# A minibinder against an SRPBCC family protein

The target was an SRPBCC family protein from an Actinomycetes bacterium.

Target sequence: MAGQGTSGPRVNALRKEVAVGAEATSRAPAEVVWDLLADLRSHREWGGERQKRNTRLLSLDAPEGPAKVGTEFRTQGRDPLGTFTDRSVVTEATRPSVFEFVTEAHLETKKGKVTDWTVVHRYELEPTGAGCRIRYTVRITRISELIGALALFKVPGLRSLGMKASAGVGKRGVRNLARLAEERGMDHGKGEQR

Starting binder: SEKEAIAKFLEILEVVSKKLLKDDEVTPEQKKIVRILLEASEKGDLKGIHDVFDKESDNDEFIDLFLMIIEEVAEYFDKR

Computed backbone of the complex, before any changes:
């Protein structure tokens, strides 16, 4: 029955890992940006927003305080493709330079089609004289099935459109993170005169 | 084939664009972009669509519009 089919090697319809990157700079120190990353509840404030008619975050279940390796959090909601349920675990939390978590995403379309995927979210912070550089990489390492509109990813010309849009969403997120960090790190006497 | 899949996508985008032009939740700024996408899809101009995505990649109104487009495309596939 279901257990028999799920106990072997995990199904992966990808031939290669798919990766999208985005960058921003912040005038805030890397430590401030990293502390926001580790405050999982803050991700709602600066992350790519899904609060439009067809995208809705219904719940975010995350512990308070700084996340560490092994910290789990969950999200549920709707996105353009259907209803999603995500489970995430922090896999690297090296203050102030790296924050990474792995998400196991479950998507069910309105007609009950299901796909699962594994996504690695990685943030790397590099101190600069005036603040830090934020590098964000999203890597999709596994997808169980390319259902519905996801089948368009099989076509290079259409896949590149999706990649461009995904990069834009990512860039909005890291831009918002950089700005939020600046707002919380702005005090009299900080090196804004440099 | 790749060519047939692109033609099918452009056909779907045309249908979706016409629907979004009548949608009261789509802002006037977003409708301007939809009109450009509709014209490109009617001409079979995939490059024109890529150009919109390149030009508007930092535009939050376009990112929100893109999410609406993806939902409509997904619904199209779900009706098959």
């Amino acid at each position: 029955m279901a257990g028999q089919g799920t106990s072997g090697p995990r199904v992966n319809a990808l031939r290669k890992e798919v990766a999208v990157g985005a960058e921003a700079t912040s005038r805030a120190p890397a430590e401030v940006v990293w502390d926001l990353l580790a405050d999982l509840r803050s991700h709602r404030e600066w992350g790519g927003e899904r609060q439009k008619r067809n995208t809705r975050l219904l719940s975010l279940d995350a512990p308070e305080g700084p996340a560490k390796v092994g910290t789990e959090f969950r999200t549920q909601g709707r996105d353009p493709l259907g209803t999603f349920t995500d489970r995430s675990v922090v896999t690297e939390a090296t203050r102030p330079s790296v924050f990474e978590f792995v998400t196991e995403a479950h998507l069910e379309t309105k007609k009950g089609k299901v796909t699962d995927w594994t996504v690695v979210h990685r943030y790397e912070l590099e101190p600069t004289g005036a603040g830090c550089r934020i590098r964000y990489t999203v890597r999709i390492t596994r997808i169980s099935e390319l259902i519905g509109a996801l089948a368009l990813f099989k076509v290079p010309g259409l896949r590149s459109l999706g990649m461009k849009a995904s990069a834009g969403v990512g860039k909005r997120g890291v831009r918002n993170l950089a700005r939020l960090a600046e707002e919380r790190g702005m005090d009299h006497g900080k090196g804004e005169q440099r | 084939s790749e060519k047939e899949a692109i033609a099918k996508f452009l056909e779907i985008l045309e249908v979706v664009s016409k629907k979004l032009l009548k949608d009261d939740e789509v802002t006037p700024e977003q409708k301007k972009i939809v009109r450009i996408l509709l014209e490109a899809s009617e001409k079979g101009d995939l490059k024109g669509i890529h150009d919109v995505f390149d030009k508007e990649s930092d535009n939050d109104e376009f990112i929100d519009l893109f999410l609406m487009i993806i939902e409509e495309v997904a619904e199209y596939f779900d009706k098959r």

All structures here were modeled, and every effect on binding is a prediction drawn from them, not a measurement.

## The central hydrophobic patch

Variant E25D/I49M/S57D showed a loss in predicted affinity against the target. Binder D25 kept the salt bridge to target R53, and M49, in helix 3, still rested on target L161. D57 grazed target K171, while neighboring binder D58 traded its salt bridge with K171 for one with R175. These small shifts singled out no swap, and the starting design remained the running best.

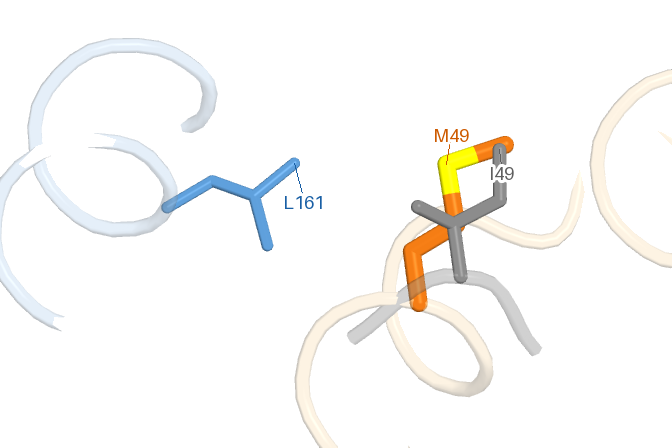
I49M beside target L161, with the old side chain gray, the new one orange and target residues blue. The close-ups each come from a single predicted structure, whose polar contacts are dashed; the discussion ignores those that don't recur across predictions.

As for F53G/M68Q/E72W, the binder was predicted to end up binding far worse. Binder F53 had covered target L161, K164 and A165, whereas glycine hardly reached K164. Q68 exchanged packing on target R53 for a hydrogen bond to N54, W72 lost the salt bridge to R53, and the binder shifted position. Removing an aromatic ring and loosening helix 3 with glycine was a plausible cause, though not an isolated one.

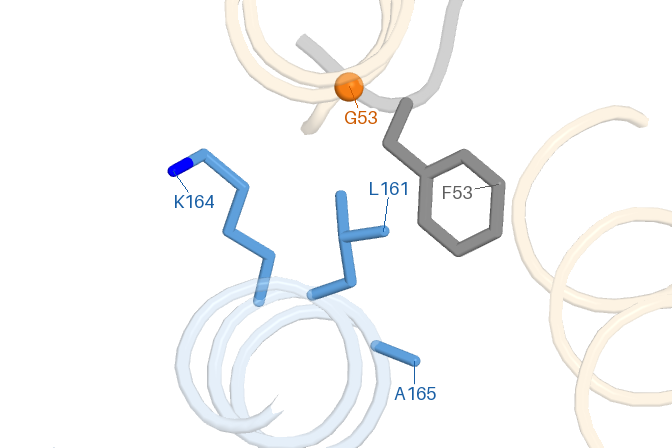
F53G with target L161, K164 and A165.

## Polar contacts and their nonpolar neighbors

Predicted affinity for the D58E variant stayed about the same. Both acids in this binder loop lay against target K171 and formed a salt bridge with it, so the flexible lysine apparently accommodated either length.

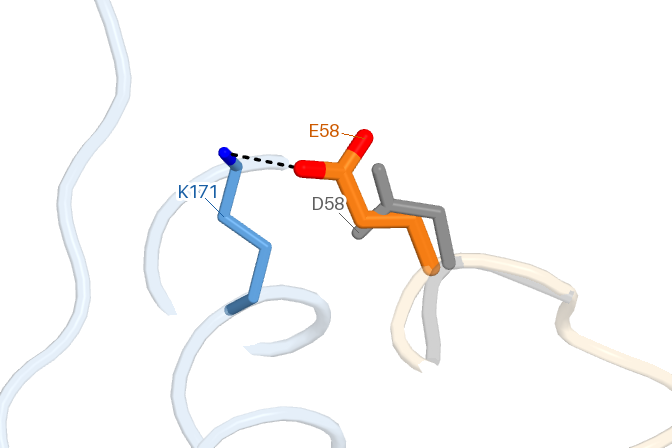
D58E with target K171.

In terms of modeled binding, E75D was neither a gain nor a loss relative to the running best. The shorter acid in binder helix 4 preserved the salt bridge to target K110, again suggesting some latitude in reach. Neither acid swap was kept.

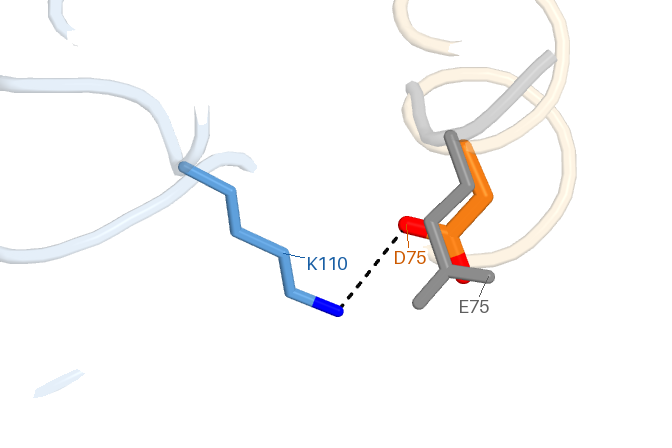
E75D with target K110.

L46V/H50V/D58L was evaluated for its predicted effect on binding, and the call was strongly unfavorable. Binder H50 had hydrogen-bonded to target K164 and the G157 backbone while lying against S160 and L161; valine kept only the L161 contact. L58 could not form the K171 salt bridge, and V46 lost a faint touch on target L158 and L161. The missing polar contacts probably mattered, although their shares could not be separated.

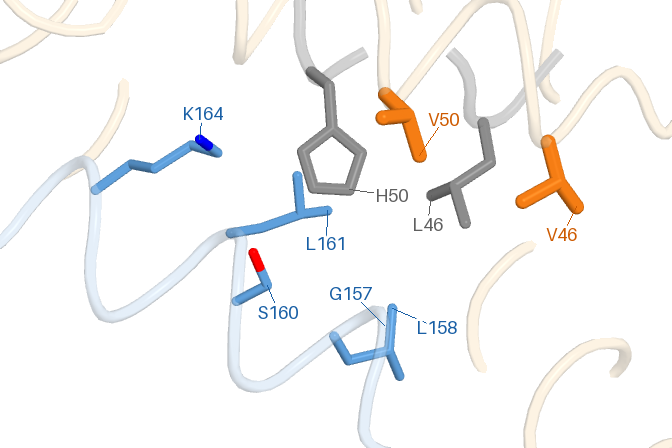
H50V and L46V with target G157, L158, S160, L161 and K164.

The predicted effect of I63V/D64G was weaker binding. In binder helix 4, V63 stayed on target G168 but moved from R172 to V169. Glycine at 64 removed a salt bridge to R172 and may also have destabilized the helix. Both swaps thus loosened the hold on the same arginine.

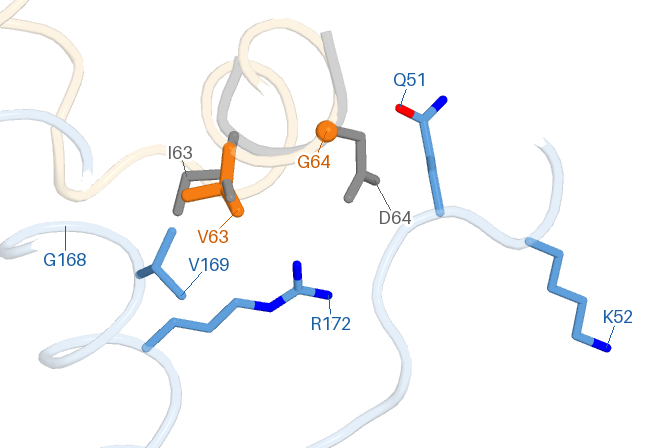
I63V and D64G with target Q51, K52, G168, V169 and R172.

Variant F53W/I63L showed essentially no change in predicted affinity and was set aside. Binder W53 lay on target K164 but no longer on L161 or A165, while L63 added target V169 to its contacts with G168 and R172. Either both swaps were tolerated or one offset the other.

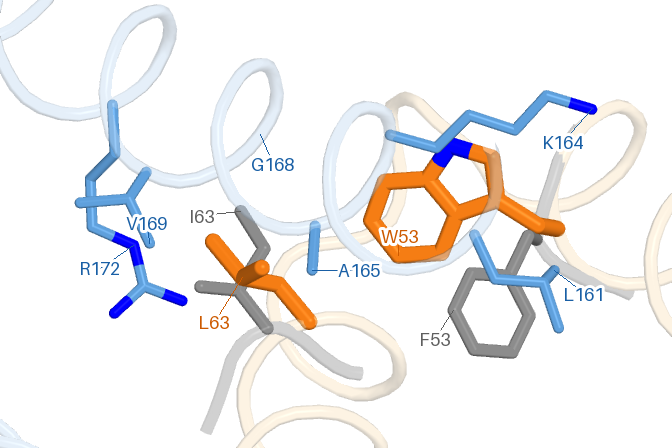
I63L and F53W with target L161, K164, A165, G168, V169 and R172.

As for H50E, the binder was expected to bind worse. Like valine before it, glutamate touched target L161 but lost the S160 contact and the hydrogen bonds to G157 and K164. No salt bridge to K164 appeared in their place. Histidine probably suited this site because its ring can pack and also donate a hydrogen bond to a backbone carbonyl, which a carboxylate cannot.

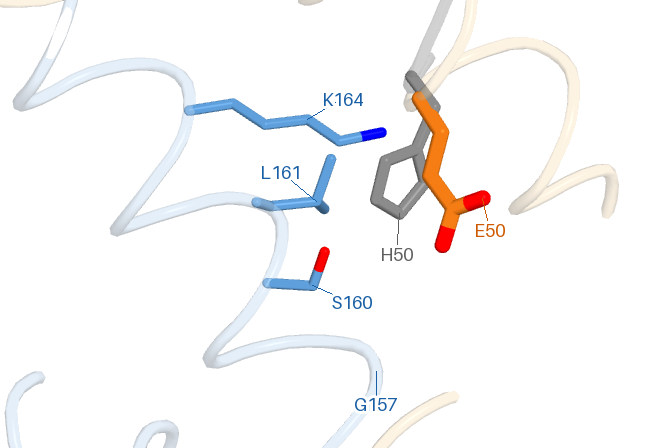
H50E with target G157, S160, L161 and K164.

## The rim of the interface

Predicted affinity for the D78E variant was about level with the running best. Near the end of binder helix 4, glutamate retained the contacts with target K111 and added hydrogen bonds to T109 and the K111 backbone. A backbone hydrogen bond between binder L67 and target N54 disappeared elsewhere. The new bonds may have been too exposed to water to add much, and the swap was dropped.

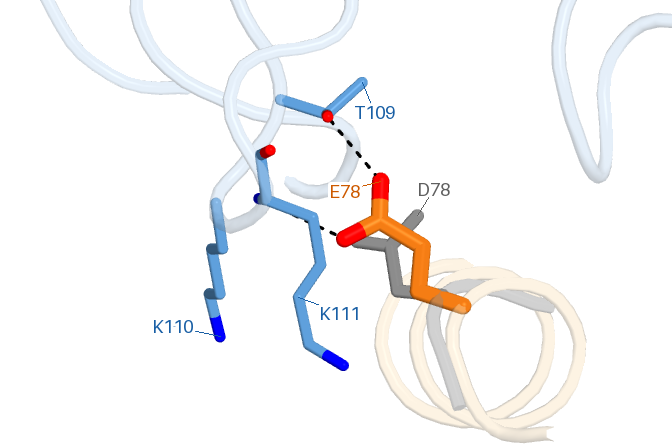
D78E with target T109, K110 and K111.

In terms of computed binding, E25S neither gained nor lost ground. Serine in this binder loop gave up the salt bridge to target R53 and found no other steady partner. The pairing seemed dispensable, perhaps because binder D23 and E72 also served that arginine. The running best kept E25.

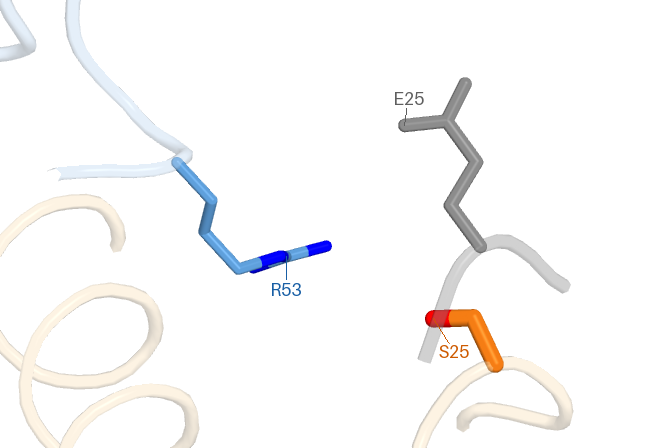
E25S with target R53.

The predicted effect of F77R on binding was judged unfavorable. Binder F77 had spread over target G148, A149 and L152, but arginine reached only G148. This nonpolar patch offered no partner for a charge and presumably suited a flat hydrophobic ring better.

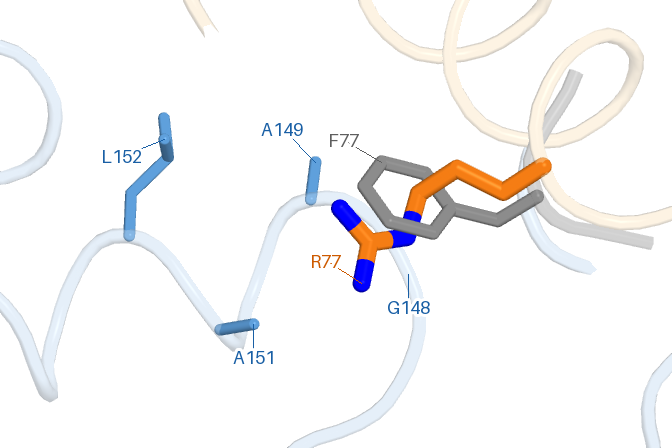
F77R with target G148, A149, A151 and L152.

## Helix 1 and the opposite edge

The expected effect of I6Q/I49W/D60W was much weaker binding. Binder I6 had rested on target V155 and L158, I49 on L161, and D60 had formed salt bridges with R172 and R175. The variant could not be placed reliably on the target, so its contacts were unknown. Polarity at 6, crowding at 49 and lost charge at 60 were all possible causes.

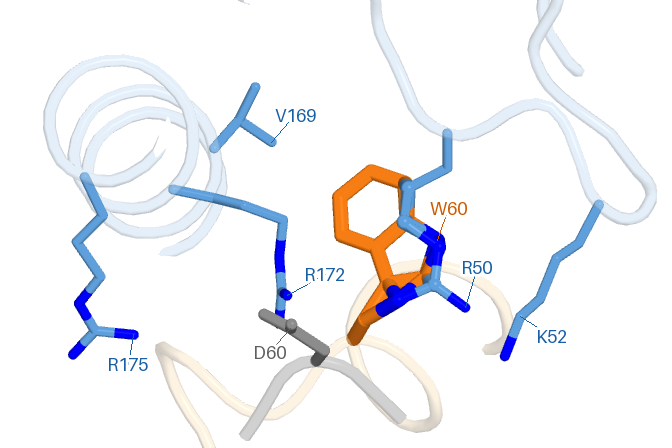
D60W with target R50, K52, V169, R172 and R175.

Variant E2D/Y76W showed a gain in predicted affinity and became the running best. Binder D2, at the start of helix 1, touched target V155 just as glutamate had. Neither tyrosine nor tryptophan at 76 made steady contact with the target. The contacts did not explain the gain.

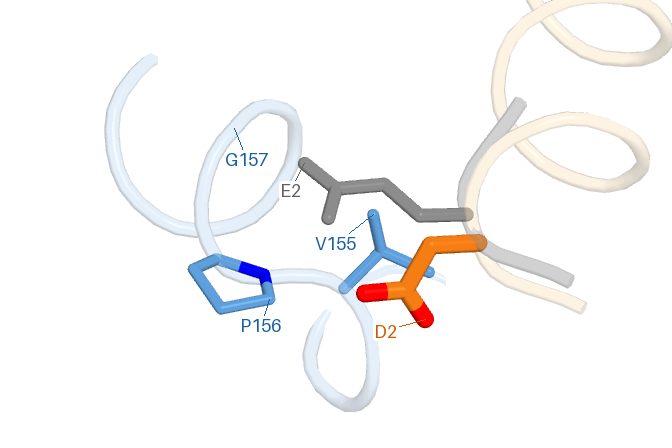
E2D with target V155, P156 and G157.

As for L10F/D54S/K79E, the binder ended up worse in modeled binding. Binder D54, in helix 3, had lain against target K164 and formed a salt bridge with it, whereas serine only brushed it. Position 10 stayed off the interface, and position 79 remained marginal to target K111. The lost charge pair was the most direct suspect, though contacts also shifted along helix 4.

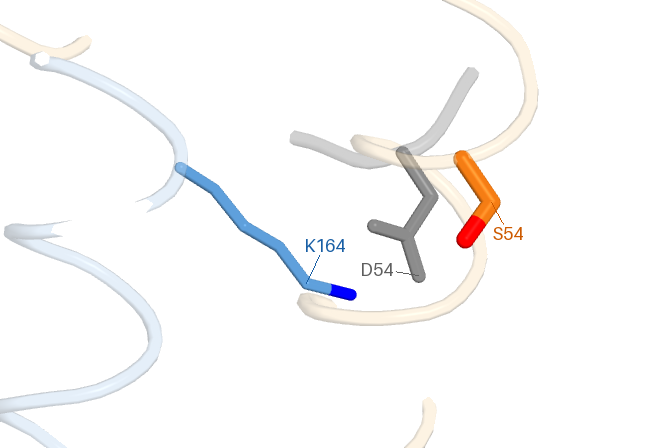
D54S with target K164.

## Helix 4 against the target's loops

Predicted affinity for the A5L/K32E/L67D variant went up, and these swaps joined the running best. Binder A5 had scarcely reached the target, but leucine settled on K154 and V155. D67 gave up leucine's contact with target P80 and hydrogen-bonded to the backbone of the loop at R53 and N54, while binder E71 gained a hydrogen bond to N54. Position 32 stayed clear of the target. Broader nonpolar coverage and a carboxylate suited to backbone amides could both have helped.

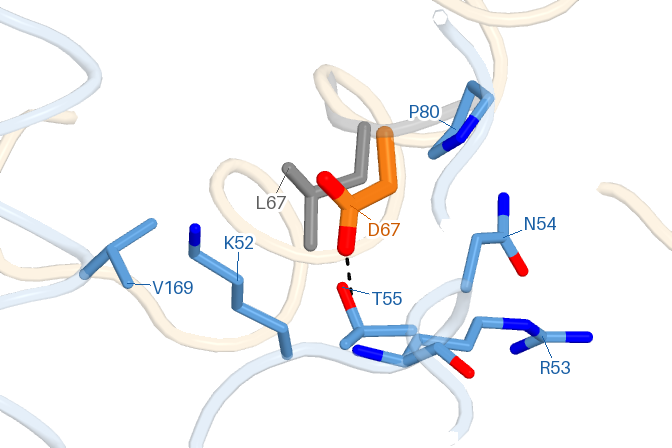
L67D with target K52, R53, N54, T55, P80 and V169.

In terms of predicted binding, D64A was a large step backward from the running best. Binder D64 had lain against target R53 and formed a salt bridge with R172, while alanine merely grazed Q51. Binder D60 also lost its salt bridge and hydrogen bond to R172. Since alanine favors helices, the loss pointed to the missing carboxylate, which seemed to organize this basic pocket. That reading also fitted the earlier variant carrying D64G.

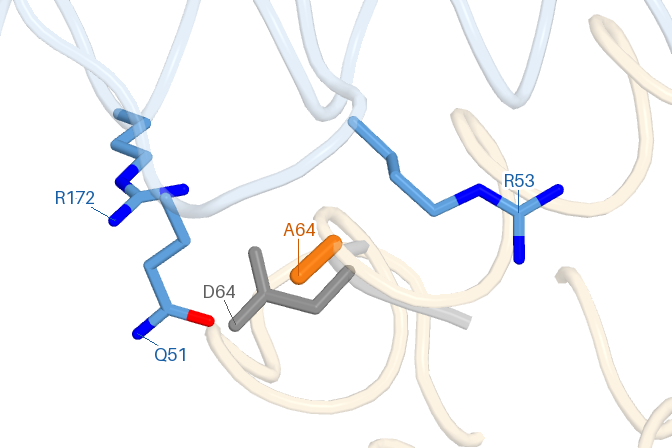
D64A with target Q51, R53 and R172.

I70L was evaluated for its modeled effect on binding, and the call was favorable, so it entered the running best. Binder I70 had touched target P80, whereas leucine covered both P80 and L81. Moving the branch point outward probably let the same volume fit this hydrophobic loop more closely.

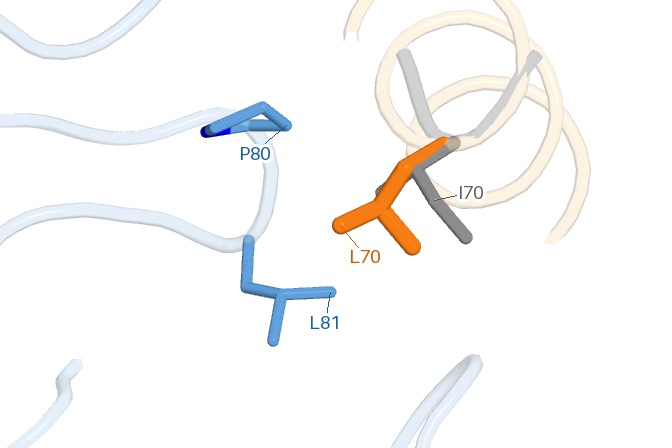
I70L with target P80 and L81.

## The assembled interface

The best design overall carried E2D/A5L/K32E/L67D/I70L/Y76W. It was predicted to bind far better than the starting design, with a confidently modeled interface.

Final binder: SDKELIAKFLEILEVVSKKLLKDDEVTPEQKEIVRILLEASEKGDLKGIHDVFDKESDNDEFIDLFDMILEEVAEWFDKR

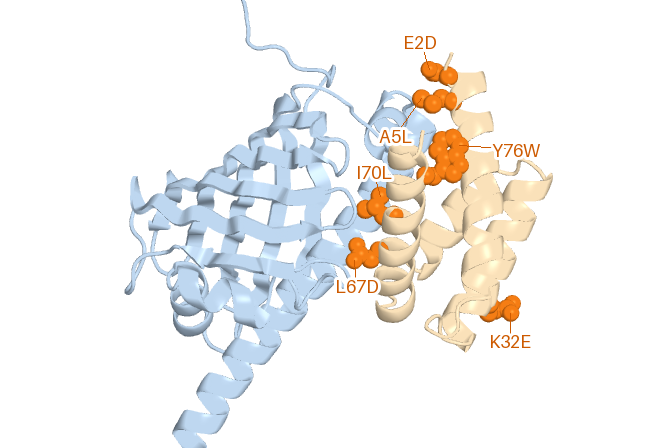
The final complex, with the target pale blue, the binder pale orange and the side chains that differ from the start as orange spheres.

The predictions favored a broad nonpolar face on the binder. I6, F9, I49 and F53 covered the target stretch from L152 to A165, and an aromatic ring at 77 suited target G148, A149 and L152. Leucine at 70 fitted target P80 and L81, while leucine at 5, tested only with other swaps, reached target K154 and V155.

Around that face, the models favored histidine at binder position 50, facing target G157 and K164, and above all an acid at 64, facing target R172. Grouped swaps gave less direct support for acids at 54, 58 and 60, opposite target K164, K171, R172 and R175, and for aspartate at 67 against the R53–N54 backbone. Binder positions 25, 75 and 78 tolerated the polar replacements tried.

The predictions argued against removing the charge at 64, replacing H50, putting arginine at 77 and, less certainly, cutting F53 down to glycine. Simply lengthening or shortening an acid at the rim brought no expected benefit when tested alone.